The target is the HrgA protein from Brachyspira intermedia.

Target sequence: MKWGTPDIVAVTFKDYINKSVLKLFNHINLPTTELYAYELKLKLTLGSLTEYYFQALSNSGWANEAWLVAMEIDENNYDELMEEIKRLNQSFGVGVIKLDYNNPEDSEILFSAKKRNYLDIDTMHKLCYNRQFQDFINDVNEILEAKDKSKNHIISSLINSGRFNNPN

Starting minibinder: MTRNYAEAGRFAVAIEEDEETGSVAIQVQDLETGEVVDLDPDDPAGRAVLNQHPIIRLLLRLRRR

Predicted structure:
């Protein structure tokens, strides 16, 4: 099993929700954001599926949804592969996407991720030993702390919060 | 407004959707230089950049759900 950050980390902020409701959720420790992890693979085959799926599954401890993303699915064993992916999804809940890099609108969610509402803080703590993951957590915190969300895009807020204002 | 933010290696992507109008704003930032590009998914130049960045395409696809 590969240890480290996933290929893509993402977060969703639902700013349309009433601010008093968001404040209540924070006080009672209910989530107000959703974290996503995506593991990218070029091709899924019967020989690679289990290893790649469990690499993606390793993110289920800290992300609300964990996903395996593949650009190709081996045509030689397609039906058997799809049956195996279905069984893994039913058992472990990692979502699977076929990414069409030439025509992205043709990309397919093959099996949806199961959303987890509990996140393992100890796992996130250990992942912060990786600098890229620590930087992501810092970026999310800066986005959450930014006050002018109605007009500024997220990236403009990060620029103003000093990640790129450090002396070099 | 729903905001999605992702980091993938050297790049960050932000996608903001206005639920009232359905409009979408897309930004890509190079995390090493700090440069930011605003992408218009309806403009040919913006679509060309999106076509060269599969991660952006994936995030946009997932947002539609």
């Amino acid at each position: 099993m590969k240890w480290g950050t996933p290929d893509i980390v993402a977060v969703t902020f639902k700013d349309y929700i009433n601010k008093s409701v968001l404040k209540l959720f924070n006080h009672i420790n209910l989530p107000t954001t959703e974290l996503y992890a995506y593991e990218l693979k070029l091709k899924l085959t019967l020989g690679s599926l289990t290893e790649y799926y469990f690499q993606a599954l390793s993110n289920s401890g800290w992300a609300n949804e964990a996903w395996l993303v593949a650009m190709e699915i081996d045509e030689n064993n397609y039906d058997e592969l799809m049956e195996e992916i279905k069984r893994l999804n039913q058992s472990f809940g990692v979502g699977v996407i076929k990414l069409d890099y030439n025509n992205p609108e043709d990309s397919e969610i093959l099996f949806s991720a199961k959303k987890r509402n509990y996140l393992d803080i100890d796992t996130m703590h250990k992942l912060c030993y990786n600098r890229q993951f620590q930087d992501f957590i810092n970026d999310v915190n800066e986005i959450l702390e930014a006050k002018d969300k109605s007009k500024n895009h997220i990236i403009s807020s990060l620029i103003n919060s000093g990640r790129f204002n450090n002396p070099n | 407004m729903t905001r999605n933010y992702a980091e993938a290696g050297r790049f960050a992507v932000a996608i903001e959707e206005d639920e009232e109008t359905g409009s979408v704003a897309i930004q890509v930032q190079d995390l090493e230089t700090g440069e930011v590009v605003d992408l218009d998914p309806d403009d040919p130049a913006g679509r060309a950049v999106l076509n060269q960045h599969p991660i952006i395409r994936l995030l946009l696809r997932l947002r539609r759900r």

Nothing here was measured: the structures and the effects on binding all come from computational prediction.

## Position 7

What happens when E7R reverses a charge on the binder's first strand? The mutant is predicted to bind better and becomes the incumbent. Glu7 forms a salt bridge with the target's Arg163 but lies near the like charge of its Asp139. Arg7 trades these relationships, bridging to Asp139 while sitting near Arg163. It keeps the backbone hydrogen bond to target Val9 and the packing against Phe136, and adds contact with Asp135. This acidic patch apparently prefers a positive partner.

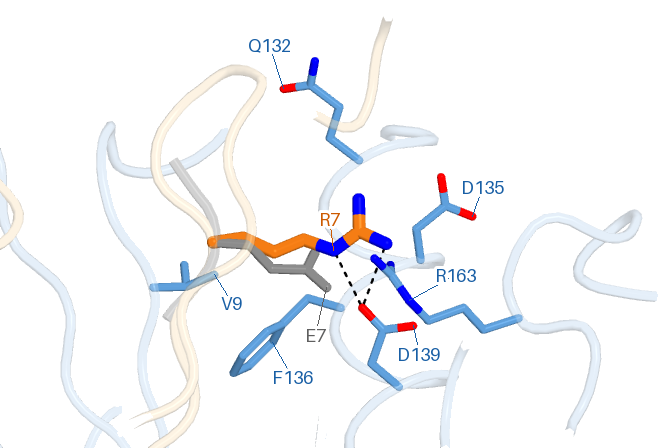
E7R near target Asp135, Phe136, Asp139 and Arg163, with the old side chain gray, the new one orange and target residues blue. In every panel, a dashed line is a polar contact in that particular model; a bond that most other predictions lack is treated as absent in the text.

## Positions 1 and 5

How does the binder take M1F at its N-terminus with Y5M on the first strand? The pair is predicted to diminish binding. Tyr5 nestles among the target's Val11, Phe136, Ile143, Ile154 and Leu158 and hydrogen-bonds to Asp139. Met5 retains only Val11, Phe136 and Ile154, while Phe1 loses a backbone hydrogen bond to target Asp15. A poorly filled hydrophobic pocket is a plausible cause, though either edit could contribute.

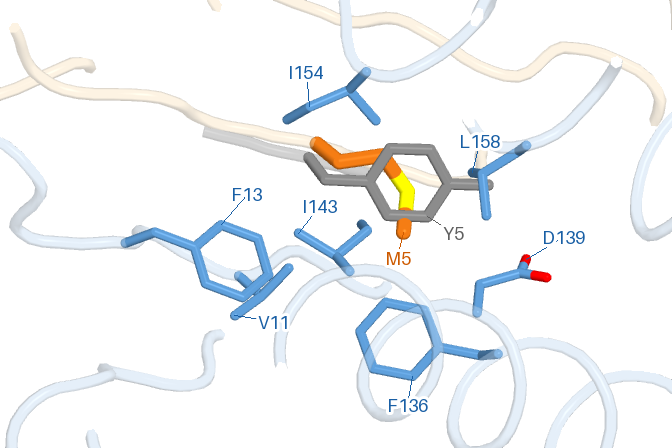
Y5M amid target Val11, Phe136, Asp139, Ile143, Ile154 and Leu158.

## Positions 4 and 63

What about N4S on the first strand with R63L on the second helix? This mutant is predicted to bind more tightly, so both edits carry forward. Ser4 rests against target Thr12, where Asn4 made a hydrogen bond. Leu63 gives up the arginine's contacts with target Tyr36 and Tyr38 and only grazes Ala10. Those losses hardly explain a gain, but binder Leu58 now packs against target Ile8 and Leu40, so the helix may sit better.

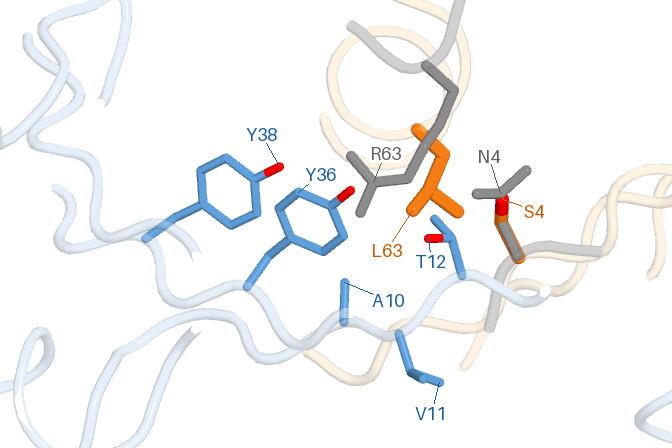
N4S and R63L with target Ala10, Thr12, Tyr36 and Tyr38.

## Position 52

Does Q52E, which adds a negative charge to the first helix, matter? It is predicted to leave binding about the same, and the incumbent stays. Neither side chain makes lasting contact with the target, so the charge probably has little to act on.

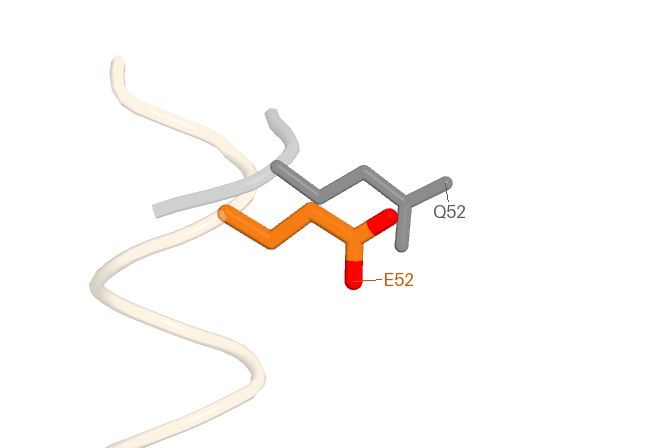
Q52E, with no target residue near enough to draw.

## Positions 4, 7 and 8

Can the first strand take S4E, R7F and A8I together? The mutant is predicted to bind far worse. In the incumbent, these positions touch the target's Thr12, Asp139 and Ile8, respectively, but the mutant has no reliable modelled placement from which to read new contacts. Phenylalanine cannot make the salt bridge to Asp139, which is one possible cause among three simultaneous changes.

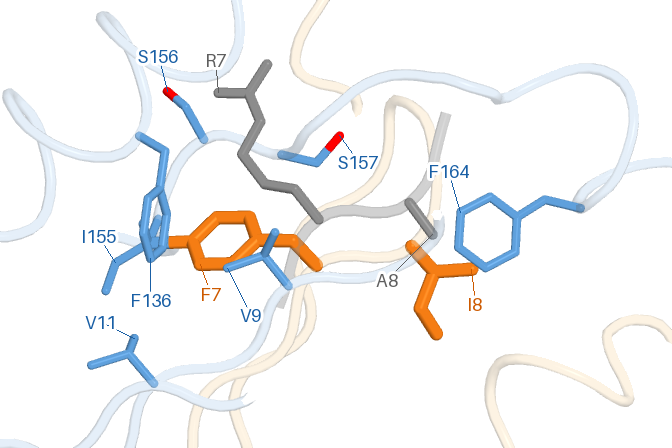
R7F and A8I in an uncertain placement near target Val9, Val11, Phe136 and Phe164.

## Position 6

What does a larger side chain, A6L, do on the same strand? It is predicted to diminish binding. Leucine touches target Ala10 just as alanine does, gaining no new partner. Meanwhile, binder Leu58 leaves target Ile8 and Leu40 for Ile97, and binder Val36 loses target Ile159. The added bulk may disturb the way the rest of the binder settles.

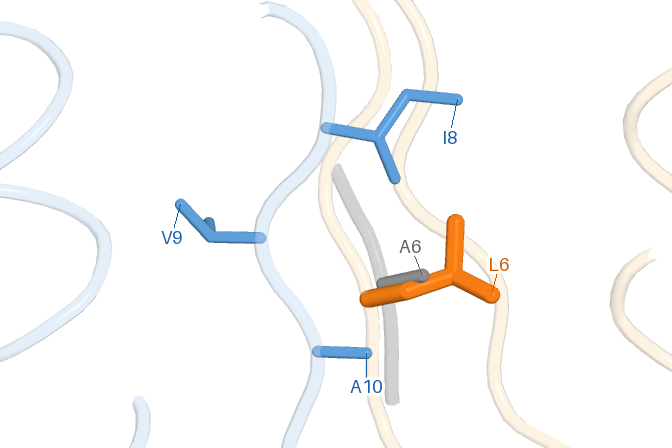
A6L beside target Ile8, Val9 and Ala10.

## Position 19

What follows when E19Q removes a charge from a binder loop? The mutant is predicted to bind about as well as the incumbent, which remains. Glu19 leans on target Tyr16, and Gln19 merely brushes it. Neither the charge nor this contact seems to count for much.

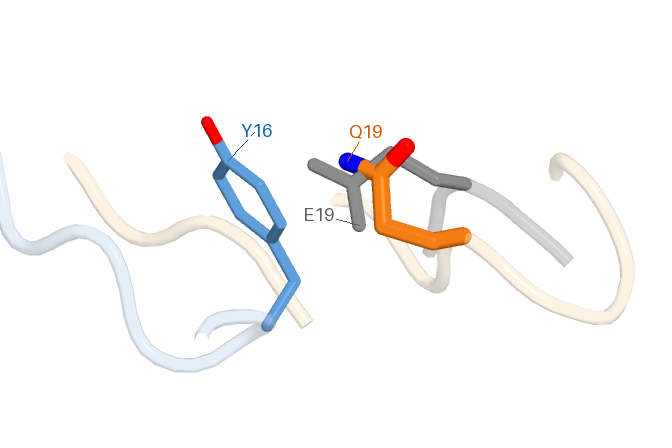
E19Q next to target Tyr16.

## Positions 5 and 14

How do Y5F and A14G, which trim the first and second strands, fare? Predicted binding is essentially unchanged, and neither edit is kept. Phe5 loses the hydrogen bond to target Asp139 but preserves all of the tyrosine's packing. Gly14 largely gives up the alanine's hold on target Ile154 and Ile155. Set beside the methionine mutant, this suggests that the ring at position 5 matters more than its hydroxyl.

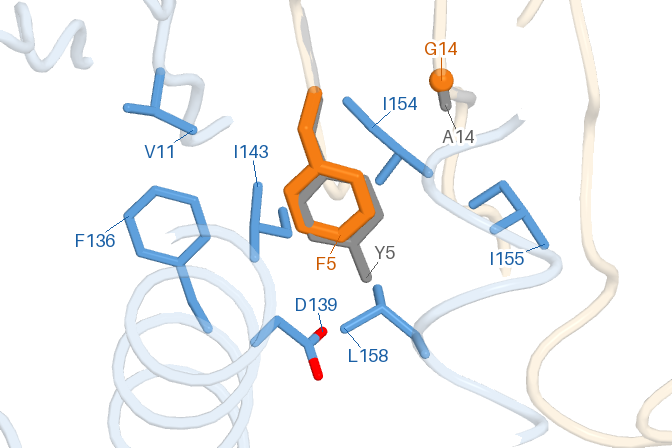
Y5F and A14G with target Phe136, Asp139, Ile143, Ile154 and Ile155.

## Position 7 and glycine

What if R7G removes this side chain altogether? The mutant is predicted to bind far more weakly. Gly7 still hydrogen-bonds to the backbone of target Val9, but the salt bridge to Asp139 and the packing on Asp135 and Phe136 vanish, and the binder shifts position. Backbone pairing at this residue appears insufficient, and glycine may also loosen the strand.

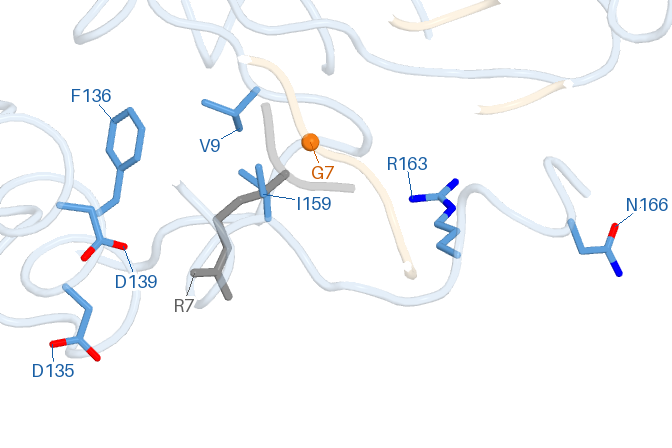
R7G near target Val9, Asp135, Phe136 and Asp139.

## Position 7 and tyrosine

And what if R7Y puts a ring there? This too is predicted to diminish binding sharply. Tyr7 keeps the backbone bond to target Val9 but packs against Phe164, abandoning Asp135, Phe136 and Asp139. With glutamate, glycine and tyrosine all trailing arginine, the likely requirement is a long, positive side chain, and size alone cannot meet it.

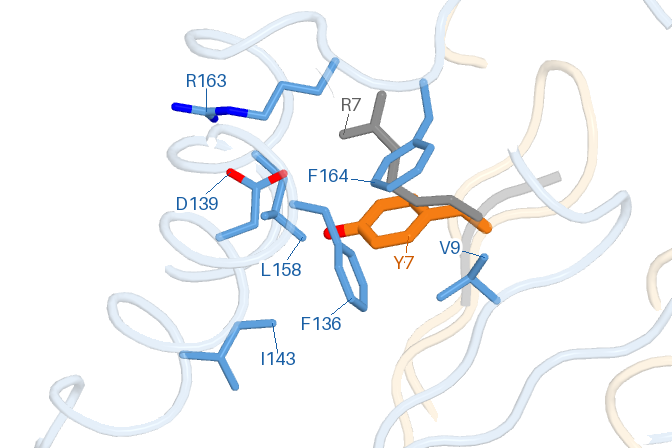
R7Y with target Val9, Phe136, Asp139 and Phe164.

## Position 62

How does the second helix respond to L62F? The mutant is predicted to bind worse. Leu62 sits against target Ile8 and Tyr38, whereas Phe62 lies against Ile97, Ser107, Glu108 and Ile109. The rigid ring may not fit the leucine's niche, and its new neighbors apparently do not compensate.

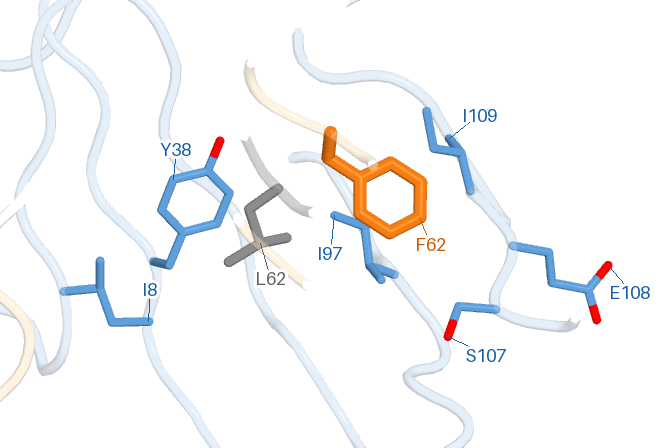
L62F among target Ile8, Tyr38, Ile97 and Ile109.

## Positions 5 and 62

What comes of pairing Y5F with L62M? The edits are predicted to have little net effect on binding, so the incumbent holds. Phe5 again fills the pocket without the hydrogen bond to target Asp139. Met62 loses target Ile8 but keeps Tyr38 and reaches Trp67, Ile97 and Ile109. A flexible chain may adapt here more readily than a ring.

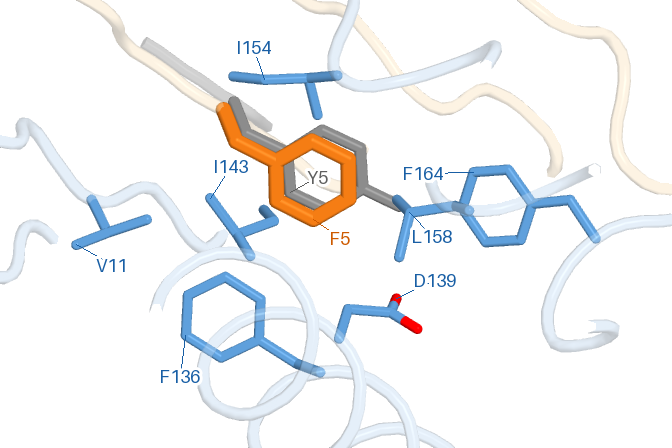
Y5F with target Val11, Phe136, Asp139, Ile143 and Phe164.

## Positions 7 and 61

What happens when R7G is joined by R61L on the second helix? The mutant is predicted to bind far worse. Gly7 again forfeits the salt bridge to target Asp139, and the binder moves. Leu61 still touches target Pro104 but lacks the arginine's hydrogen bonds to the backbone of Pro104 and Ser107. Since R7G alone produces a large drop, we learn little about leucine at 61.

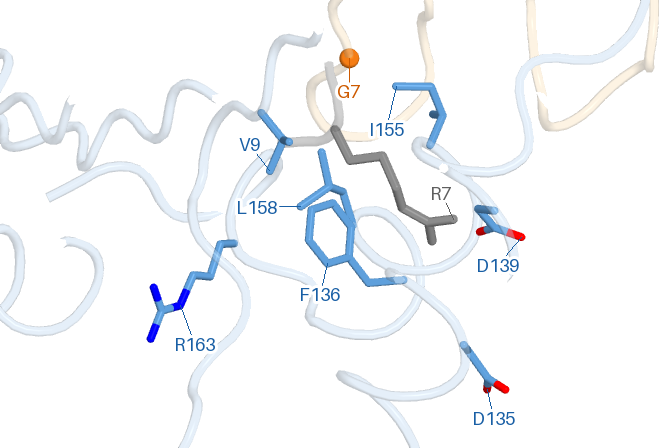
R7G beside target Val9, Asp135, Phe136, Asp139 and Arg163.

## Positions 3, 4 and 62

How do R3I and S4Y on the first strand combine with L62W? Together they are predicted to diminish binding greatly. Ile3 keeps the backbone bond to target Phe13 but loses the arginine's salt bridge to Asp15. Tyr4, like serine, touches only target Thr12, and Trp62 exchanges target Ile8 and Tyr38 for Ile109. The binder also sits differently. The lost charge pair and the added bulk are both suspects, and this mutant cannot separate them.

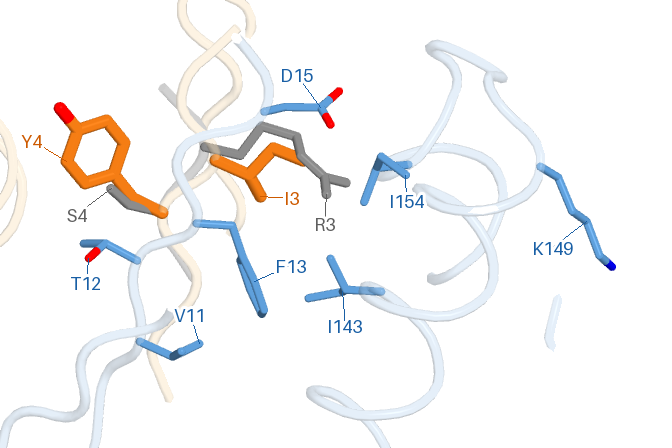
R3I and S4Y along target Thr12, Phe13, Asp15 and Ile154.

## Positions 28 and 65

What about V28I on the third strand with R65L at the C-terminus? The mutant is predicted to bind more weakly. Position 28 hardly reaches target Ile155 with either side chain. The binder's Arg65, however, forms a salt bridge with the target's Glu65 and packs against its Trp67, and Leu65 trades both for Ile97. That exchange is the likelier cause, although it is not tested alone.

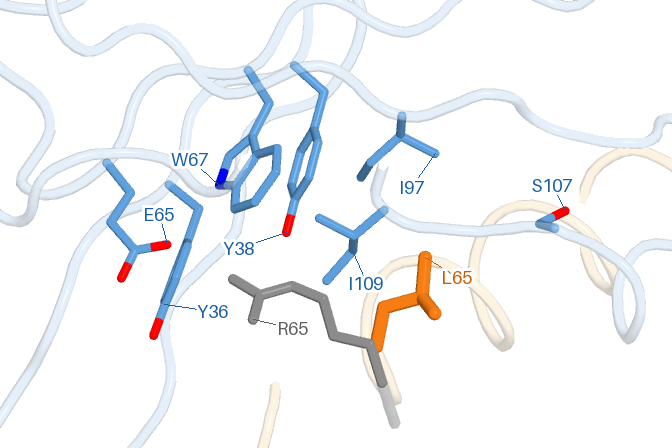
R65L near target Tyr38, Glu65, Trp67 and Ile97.

## Positions 49, 52 and 61

Where do V49I and Q52E on the first helix, plus R61Y on the second, lead? They are predicted to boost binding, and all three enter the incumbent. Positions 49 and 52 make no stable target contact before or after, and Q52E was neutral alone. Tyr61 drops the arginine's hydrogen bonds and its contact with target Glu105, but keeps packing on Pro104 and Ser107 and adds Ile97. Binder Arg65 also gains a hydrogen bond to target Tyr38. A ring covering this partly hydrophobic surface is an appealing explanation, though an indirect effect of V49I remains possible.

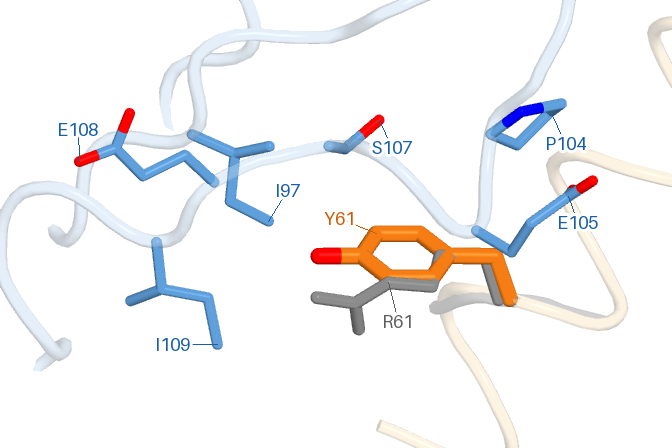
R61Y against target Ile97, Pro104, Glu105 and Ser107.

## Position 19 and isoleucine

Does E19I, a hydrophobic edit in the loop, change anything? The mutant is predicted to bind about equally well and is not kept. Ile19 packs against target Tyr16, which Glu19 only skims in this incumbent. As with glutamine, the position seems to have little influence.

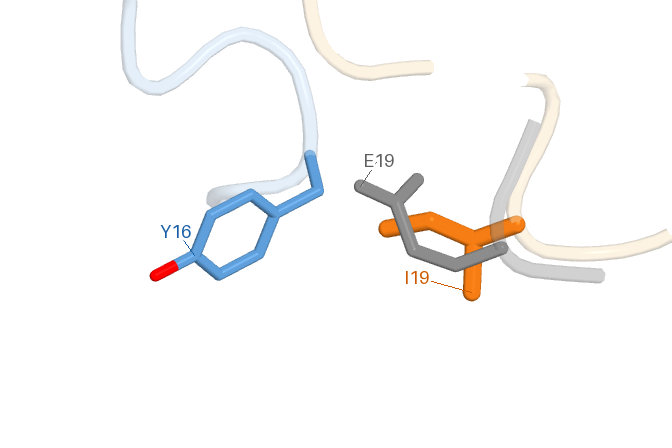
E19I beside target Tyr16.

## What HrgA asks of a binder

The best design carries N4S, E7R, V49I, Q52E, R61Y and R63L. It is predicted to bind far better than the starting minibinder, with a confidently modelled interface.

Final sequence: MTRSYARAGRFAVAIEEDEETGSVAIQVQDLETGEVVDLDPDDPAGRAILNEHPIIRLLLYLLRR

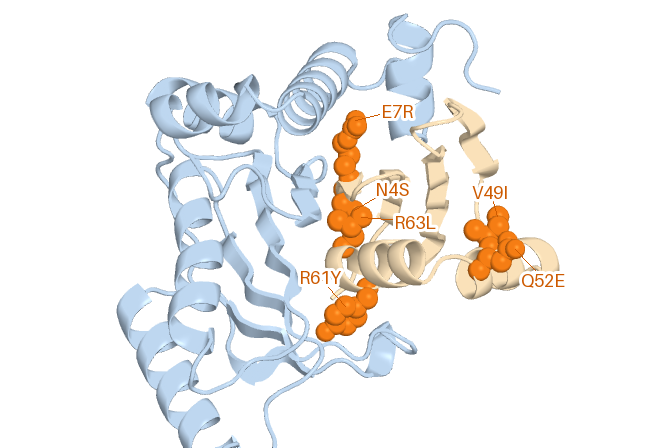
The final complex, with the target pale blue, the binder pale orange and the side chains that differ from the start as orange spheres.

The predictions favor a first strand whose positions 3, 5 and 7 pair with the backbone of target Phe13, Val11 and Val9. The clearest preference is arginine at 7, facing target Asp139. Position 5 appears to need an aromatic ring, tyrosine or phenylalanine, for the pocket around target Phe136, Ile143 and Ile154. Position 6 does better small. With less direct evidence, the predictions also favor serine at 4 and arginine at 3, opposite target Asp15.

On the second helix, the favored arrangement has Leu58 against target Ile8 and Leu40, Tyr61 over target Ile97 and Pro104, and leucine or perhaps methionine at 62 against target Tyr38. Just beyond it, binder Arg65 pairs with target Glu65.

The changes to avoid, by these predictions, are replacing Arg7, enlarging position 6 and putting a ring at 62, and probably also removing the ring at 5 or the charges at 3 and 65. Positions 19 and 52 tolerate the edits tried, with no predicted gain of their own.